Designing a minibinder against a Bacillales anti-sigma factor antagonist

The surface this binder covers is mostly helical, with a short stretch of loop along one side. It mixes exposed hydrophobic side chains with glycines, serines and a few charged residues. It belongs to an anti-sigma factor antagonist from Bacillales, and the sequence used here may be one domain of that protein.

Target sequence: MADINQIDDIVVVTLAGELDNLQANRIRSTISSSIFTGKVRGIIWDLSRLGFMDSAGIGLILGRMRDLAPYNGETFIINPSPTMEKIFNFSGLGSNIRHGSVESVIGEIGGVLYEK

The binder is a 75-residue miniprotein that meets the target with its first three strands, its first helix and the adjoining loops.

Starting binder sequence: MNKKSIVPVAVELDGKTRYVVAFIEEDENGKKEIVMAELMSEEAYLDVRDFLEGRDQIEVSKEEAEELARLALNQ

All structures and binding effects described here come from prediction, not measurement. Each trial applies substitutions chosen by a script to the current lead, the best design so far, and is judged against it.

1. Ala44→Leu renders the binder far less sticky toward the target, according to the prediction. Ala44 sits in the binder's first helix, just grazing the target's Arg28, Ser55 and Gly59. With leucine there, the complex cannot be modelled reliably. The helix probably lies too close to the target at this point to admit a larger side chain, so alanine stays.

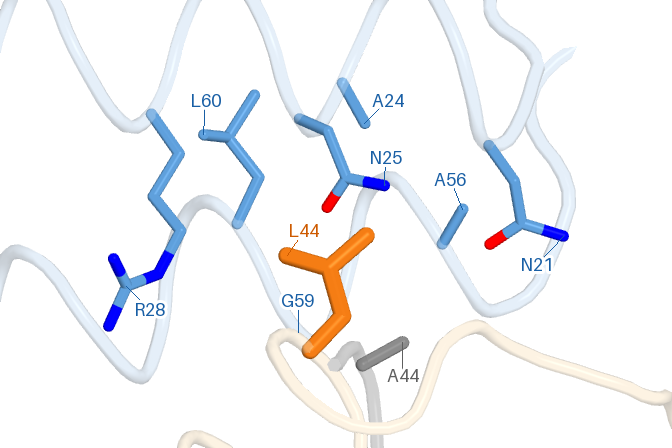
Ala44→Leu near the target's Asn25, Arg28, Ala56 and Gly59, with the old side chain in gray, the new one in orange and target residues in blue. Throughout, dashed lines are the polar contacts of just the one model drawn; the description keeps to bonds found in a majority of the models.

2. Summed up briefly, the prediction for Ile6→Thr is much worse. In the binder's first strand, Ile6 rests against the target's Ser91 and makes a backbone-to-backbone hydrogen bond with its Phe90. Threonine hydrogen-bonds to both Ser91 and the Phe90 backbone. Elsewhere, the binder's Met36 reaches the target's Ile87, and its Glu38 is no longer close to the target's Asp54. These changes look attractive, but apparently they do not repay the loss of isoleucine's nonpolar bulk.

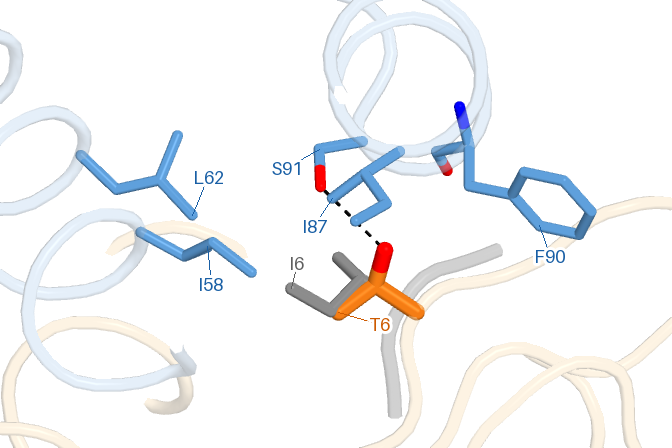
Ile6→Thr beside the target's Ile87, Phe90 and Ser91.

3. Status of Ile6→Ser: predicted affinity is sharply diminished versus the current lead. Serine is smaller still than threonine, and no dependable binding arrangement emerges to replace isoleucine's contacts with the target's Phe90 and Ser91. Together, the two polar replacements suggest that this strand position needs a sizeable hydrophobic side chain.

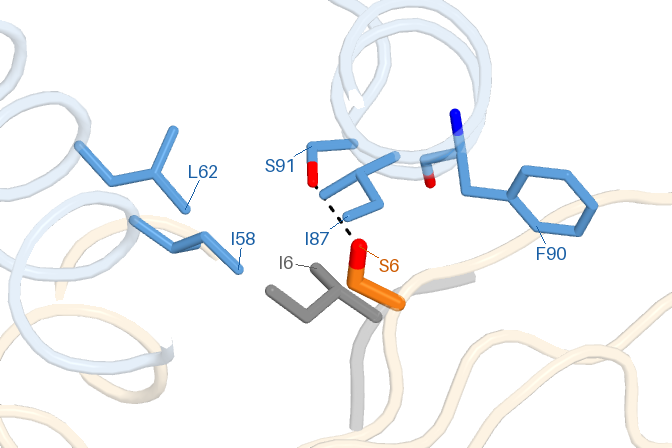
Ile6→Ser beside the target's Ile87, Phe90 and Ser91.

4. Ser5→Pro makes the modelled binder much less sticky. Serine, also in the first strand, only brushes the target's Phe90, whereas proline sits against it. But the binder's Lys4 loses Phe90, and its Ile6 loses both the backbone hydrogen bond and the contact with Ser91. Proline restricts backbone geometry, so it likely distorts the strand and pulls its neighbors out of place.

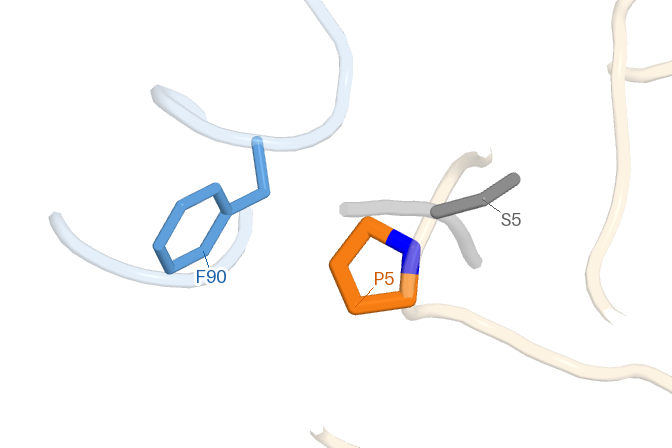
Ser5→Pro next to the target's Phe90.

5. In a word, the prediction for Glu38→Gln is better. Glu38, in the binder's third strand, lies against the target's Asp54, putting negative charge next to negative charge. Glutamine has nearly the same shape but is neutral, and it forms a hydrogen bond to the backbone of the target's Ser55. Relief of the repulsion and the new bond may both contribute. This variant becomes the current lead.

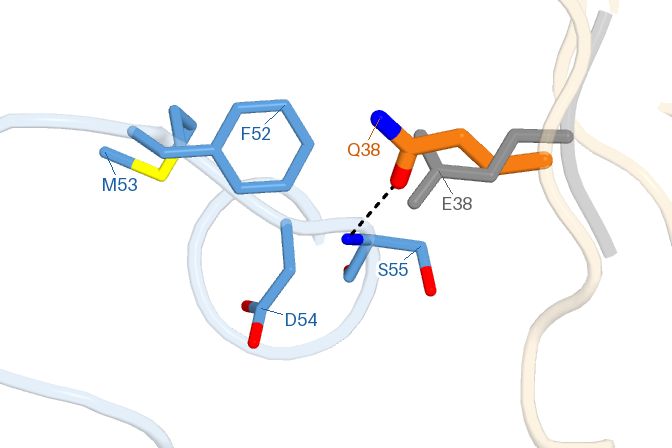
Glu38→Gln near the target's Met53, Asp54 and Ser55.

6. Status of Val48→Arg: computed affinity falls far below that of the current lead. From the binder's first helix, valine makes a hydrophobic contact with the target's Leu62. The arginine variant has no trustworthy bound structure. A long, charged side chain is plausibly a poor fit for a snug, oily spot, where it would have to shed water with little in return.

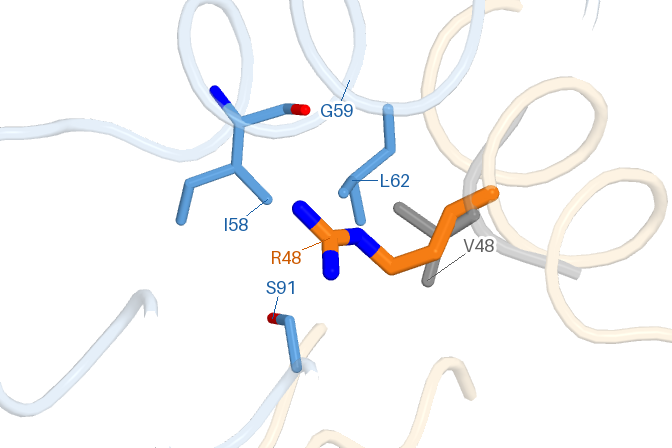
Val48→Arg, laid onto the earlier design's pose, near the target's Ile58, Gly59, Leu62 and Ser91.

7. Glu25→Tyr/Glu53→Arg leaves the binder less sticky in the prediction. Glu25, in the second strand, leans on the target's Phe90, and tyrosine fails to keep a lasting contact despite its aromatic ring. Glu53, in the loop after the first helix, forms a salt bridge with the target's Arg66, which the substitution turns into a meeting of positive charges. Either change could hurt, and this trial cannot separate them.

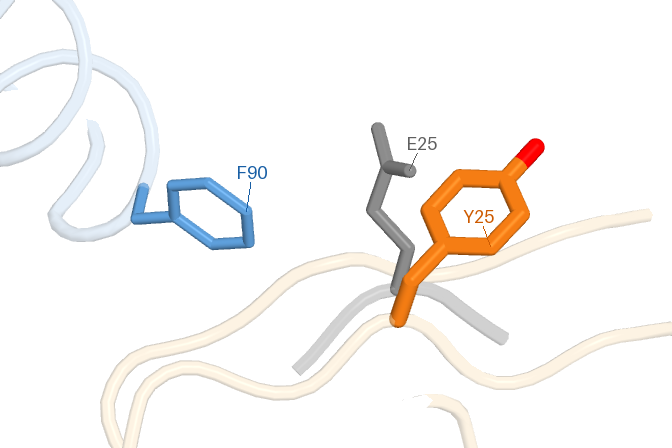
Glu25→Tyr beside the target's Phe90.

8. The one-word forecast for Val21→Leu/Met40→Ala is better. In the binder's second strand, Val21 hardly reaches the target's Ser55, while the longer leucine settles against both Ser55 and Ile58. In the loop after the third strand, Met40 lies against Ser55, and alanine only skims it. The pair may redistribute bulk around Ser55 while adding hydrophobic contact, though neither substitution can be credited alone. Both join Gln38 in the current lead.

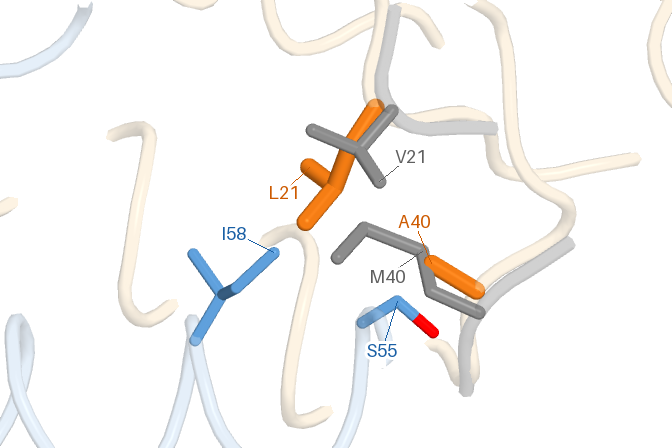
Val21→Leu/Met40→Ala near the target's Ser55 and Ile58.

9. Status of Asn29→Asp: predicted affinity is about the same as the current lead's. Neither side chain keeps contact with the target from this binder loop, so the added negative charge has no evident partner. The substitution is not carried forward.

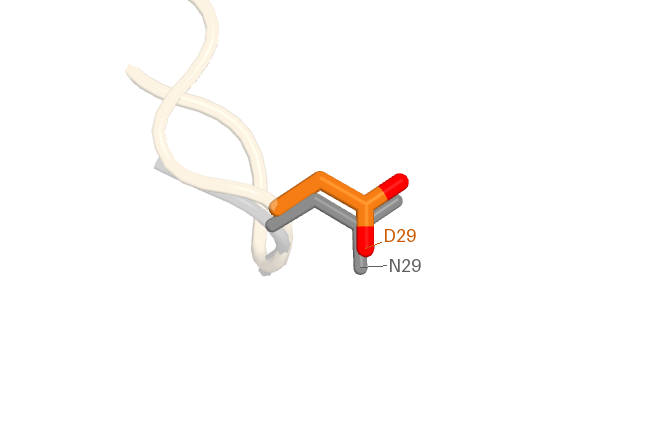
Asn29→Asp, with no target residue close enough to draw.

10. Asp47→Leu is expected to render the binder far less sticky. From the first helix, Asp47 forms salt bridges with the target's Arg28 and Arg64 while lying over its Gly59 and Gly63. Leucine still covers the glycines but cannot pair with the arginines. The binder's Glu43 picks up Arg28, and its Gln38 and Ala44 settle against Ser55, while its Phe23 loses Ile58 and its Glu25 loses Phe90. The rearrangement seems a poor substitute for a well-placed carboxylate.

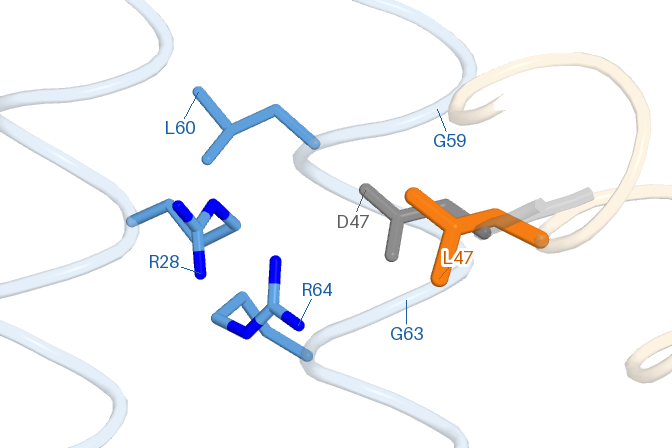
Asp47→Leu among the target's Arg28, Gly59, Gly63 and Arg64.

11. For Glu33→Asp, the word from the prediction is neutral. The substitution shortens a side chain in the binder's third strand and preserves its charge. Neither version engages the target consistently, which fits the outcome, and the current lead keeps glutamate.

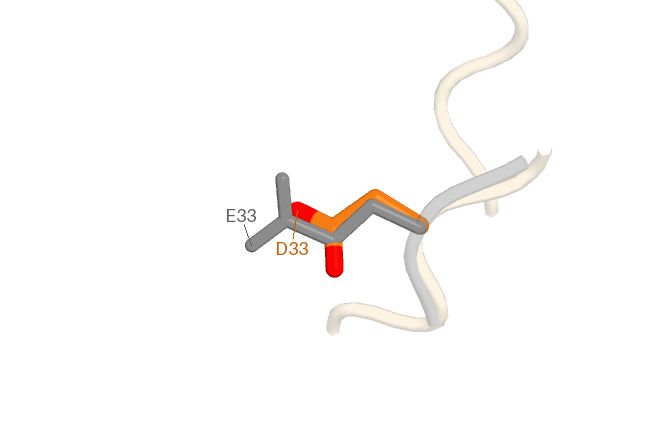
Glu33→Asp, with no target residue in drawing range.

12. Status of Val35→Asp/Asp47→Asn: modelled affinity is greatly diminished. In the third strand, aspartate keeps valine's contact with the target's Phe90 and adds a salt bridge to its Lys86. In the helix, Asn47 stays over the target's Gly59 and Gly63 but loses the salt bridges to Arg28 and Arg64. Again the binder's Glu43 pairs with Arg28 and its Ala44 meets Ser55. The missing charge at position 47 is a likely cause, in line with trial 10, but placing an acid against Phe90 may also carry a cost.

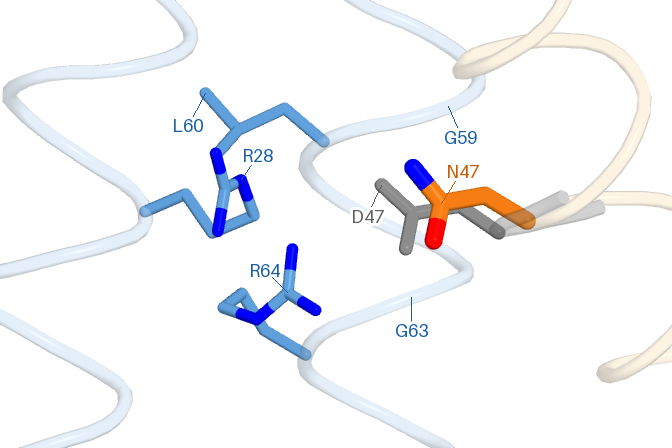
Asp47→Asn among the target's Arg28, Gly59, Gly63 and Arg64.

13. With Glu53→Pro, the binder is predicted to be much less sticky. The loop's salt bridge to the target's Arg66 disappears, and proline finds no other partner. Across the interface, the binder's Ile6 now leans on Phe90 but loses its backbone hydrogen bond and its Ser91 contact. Both replacements tried at position 53 remove the salt bridge, which suggests that it matters, although proline may also reshape the loop.

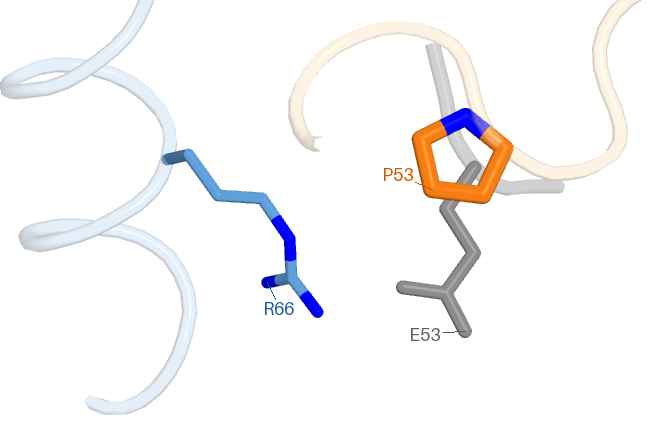
Glu53→Pro next to the target's Arg66.

14. In short, the computed verdict on Asp47→His is far worse. Histidine lies over the target's Gly59 and Gly63 as aspartate does, but the salt bridges to Arg28 and Arg64 are gone. Leucine, asparagine and histidine differ in size and polarity, yet none is negatively charged. That points to charge as the property this helix position needs.

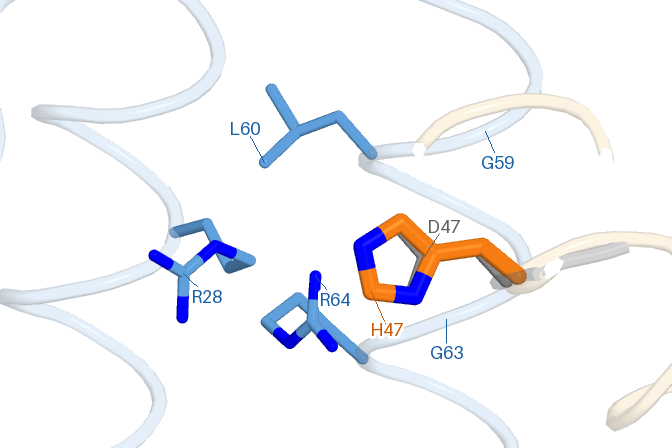
Asp47→His among the target's Arg28, Gly59, Gly63 and Arg64.

15. Status of Val11→Thr: the current lead's predicted affinity is essentially retained. Threonine swaps a methyl group for a hydroxyl and keeps the branched shape that suits a strand. Unlike position 6, this part of the binder's first strand has no persistent contact with the target, which may be why polarity is tolerated. Valine remains.

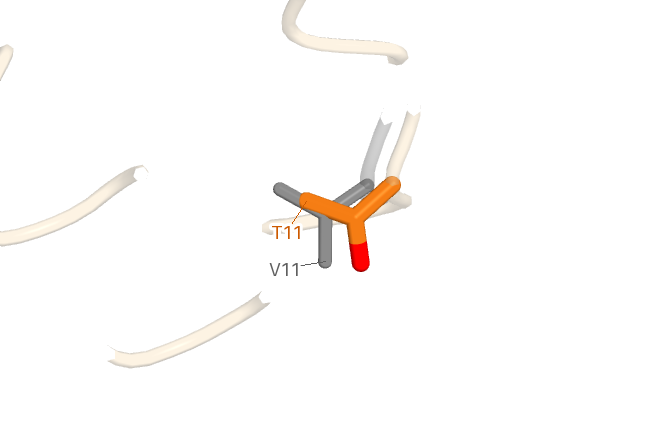
Val11→Thr, with no target residue near enough to show.

16. Ala10→Ser renders the modelled binder neither more nor less sticky. This neighboring position in the first strand also makes no regular contact with the target, before or after gaining a hydroxyl. The current lead is unchanged.

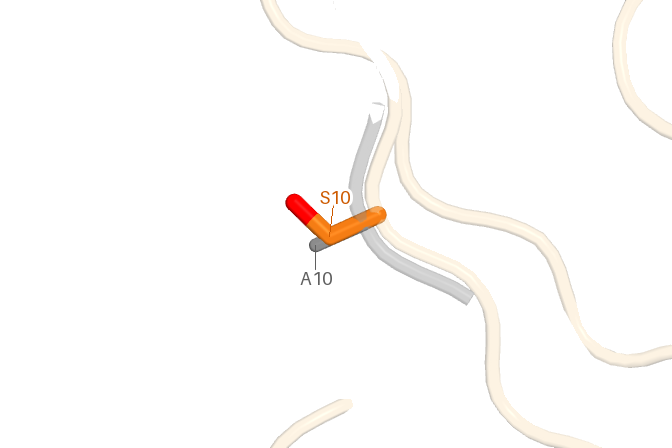
Ala10→Ser, with no target residue close enough to draw.

17. Put briefly, Leu21→Ile/Ala44→Ile is predicted to be much worse. In the second strand, isoleucine keeps leucine's contact with the target's Ser55 but misses Ile58, and the binder's Phe23 loses Ile58 too. In the helix, Ile44 presses against the target's Ser55, Ala56 and Gly59, where alanine made only glancing contact. As trial 1 suggests, bulk at position 44 may wedge the proteins apart, but the different branching at position 21 could share the blame.

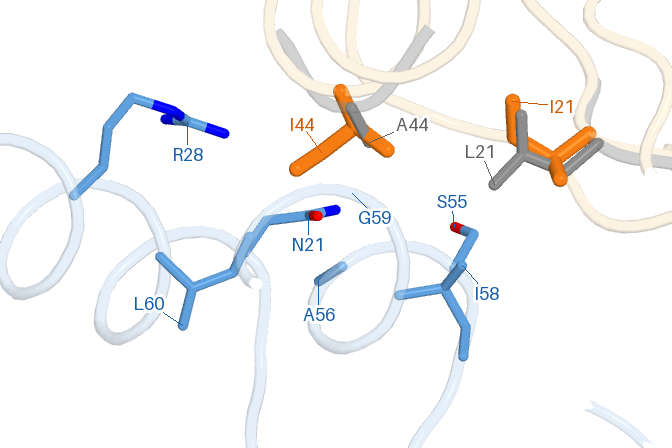
Leu21→Ile/Ala44→Ile near the target's Ser55, Ala56, Ile58 and Gly59.

18. Status of Ala37→Val: predicted affinity improves over the current lead. Neither residue holds a contact with the target from this position in the third strand, so contacts do not explain the gain. Valine generally favors strands and might steady the segment carrying the binder's Gln38 and Leu39, but that is conjecture. Val37 is carried forward.

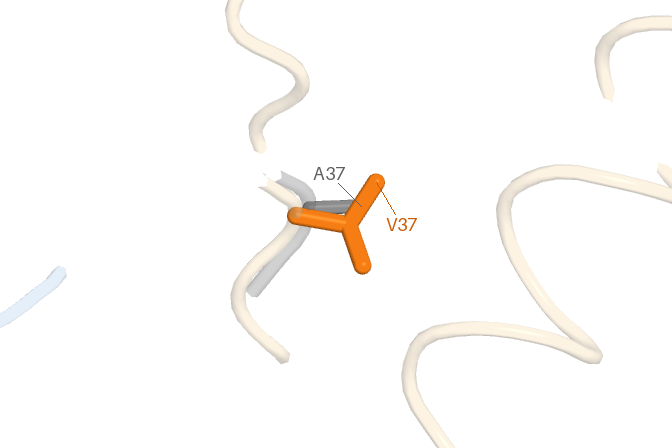
Ala37→Val, with no target residue in drawing range.

19. Ala40→Ser/Asp47→Leu renders the binder far less sticky in the prediction. In the current lead, the loop residue Ala40 skims the target's Ser55, and the helix residue Asp47 pairs with its Arg28 and Arg64. The variant yields no reliable complex in which to examine new contacts. Leu47 alone brings a large loss in trial 10, so it could account for this result, and the effect of Ser40 remains unknown.

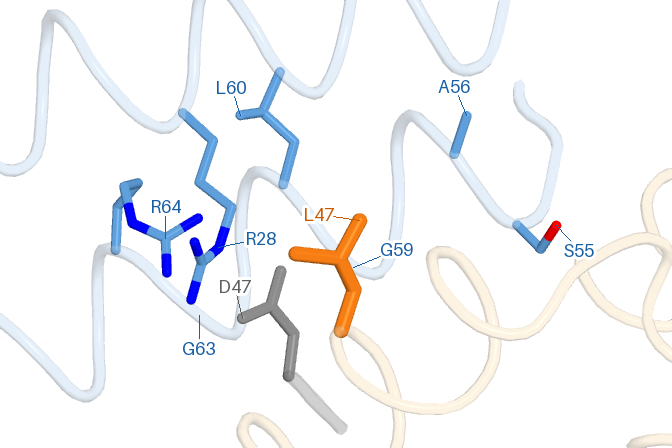
Asp47→Leu, laid onto the earlier design's pose, near the target's Arg28, Gly59, Gly63 and Arg64.

The best design overall comes from trial 18 and carries Val21→Leu/Ala37→Val/Glu38→Gln/Met40→Ala. It is predicted to bind far better than the starting design, and its interface is modelled with confidence.

Final binder sequence: MNKKSIVPVAVELDGKTRYVLAFIEEDENGKKEIVMVQLASEEAYLDVRDFLEGRDQIEVSKEEAEELARLALNQ

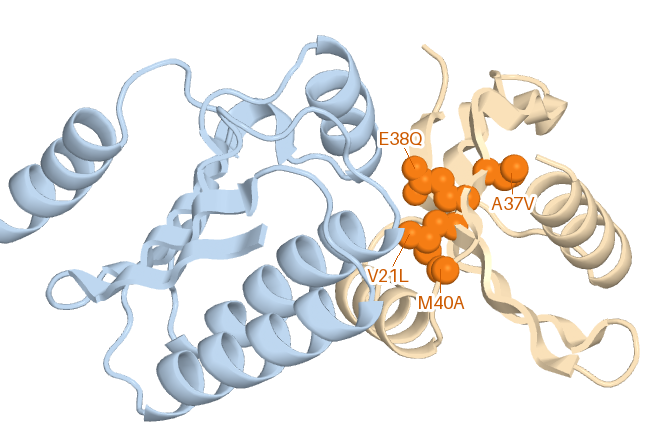
The whole final complex, with the target in pale blue, the binder in pale orange and the side chains that differ from the start as orange spheres.

What does this target want from a binder? The predictions favor acids facing its arginines: Asp47 for the target's Arg28 and Arg64, and Glu53 for its Arg66, which also hydrogen-bonds with the binder's Asp50 through a backbone contact. Near the target's Asp54 they favor a neutral, polar side chain. There the binder's Gln38 hydrogen-bonds to the backbone of Ser55, a target residue also held by the backbone of the binder's Leu39.

Across the nonpolar surface, the predictions favor well-fitted hydrophobic side chains. The binder's Leu21 and Phe23 cover the target's Ile58, with Phe23 extending to Ile87 and Phe90. Its Val48 and Phe51 cover Leu62, and its Ile6 rests on Ser91. The phenylalanines are never varied, so their importance is inferred from contacts alone. The predictions also favor a small alanine at binder position 44, valine at 37, and alanine at 40 in combination with Leu21.

They argue against removing the negative charge at binder positions 47 or 53, keeping one at 38, adding bulk at 44, placing arginine at 48, making position 6 small and polar, or putting proline at 5. A new hydrogen bond or salt bridge is no guarantee of better predicted binding when it comes at the expense of these features.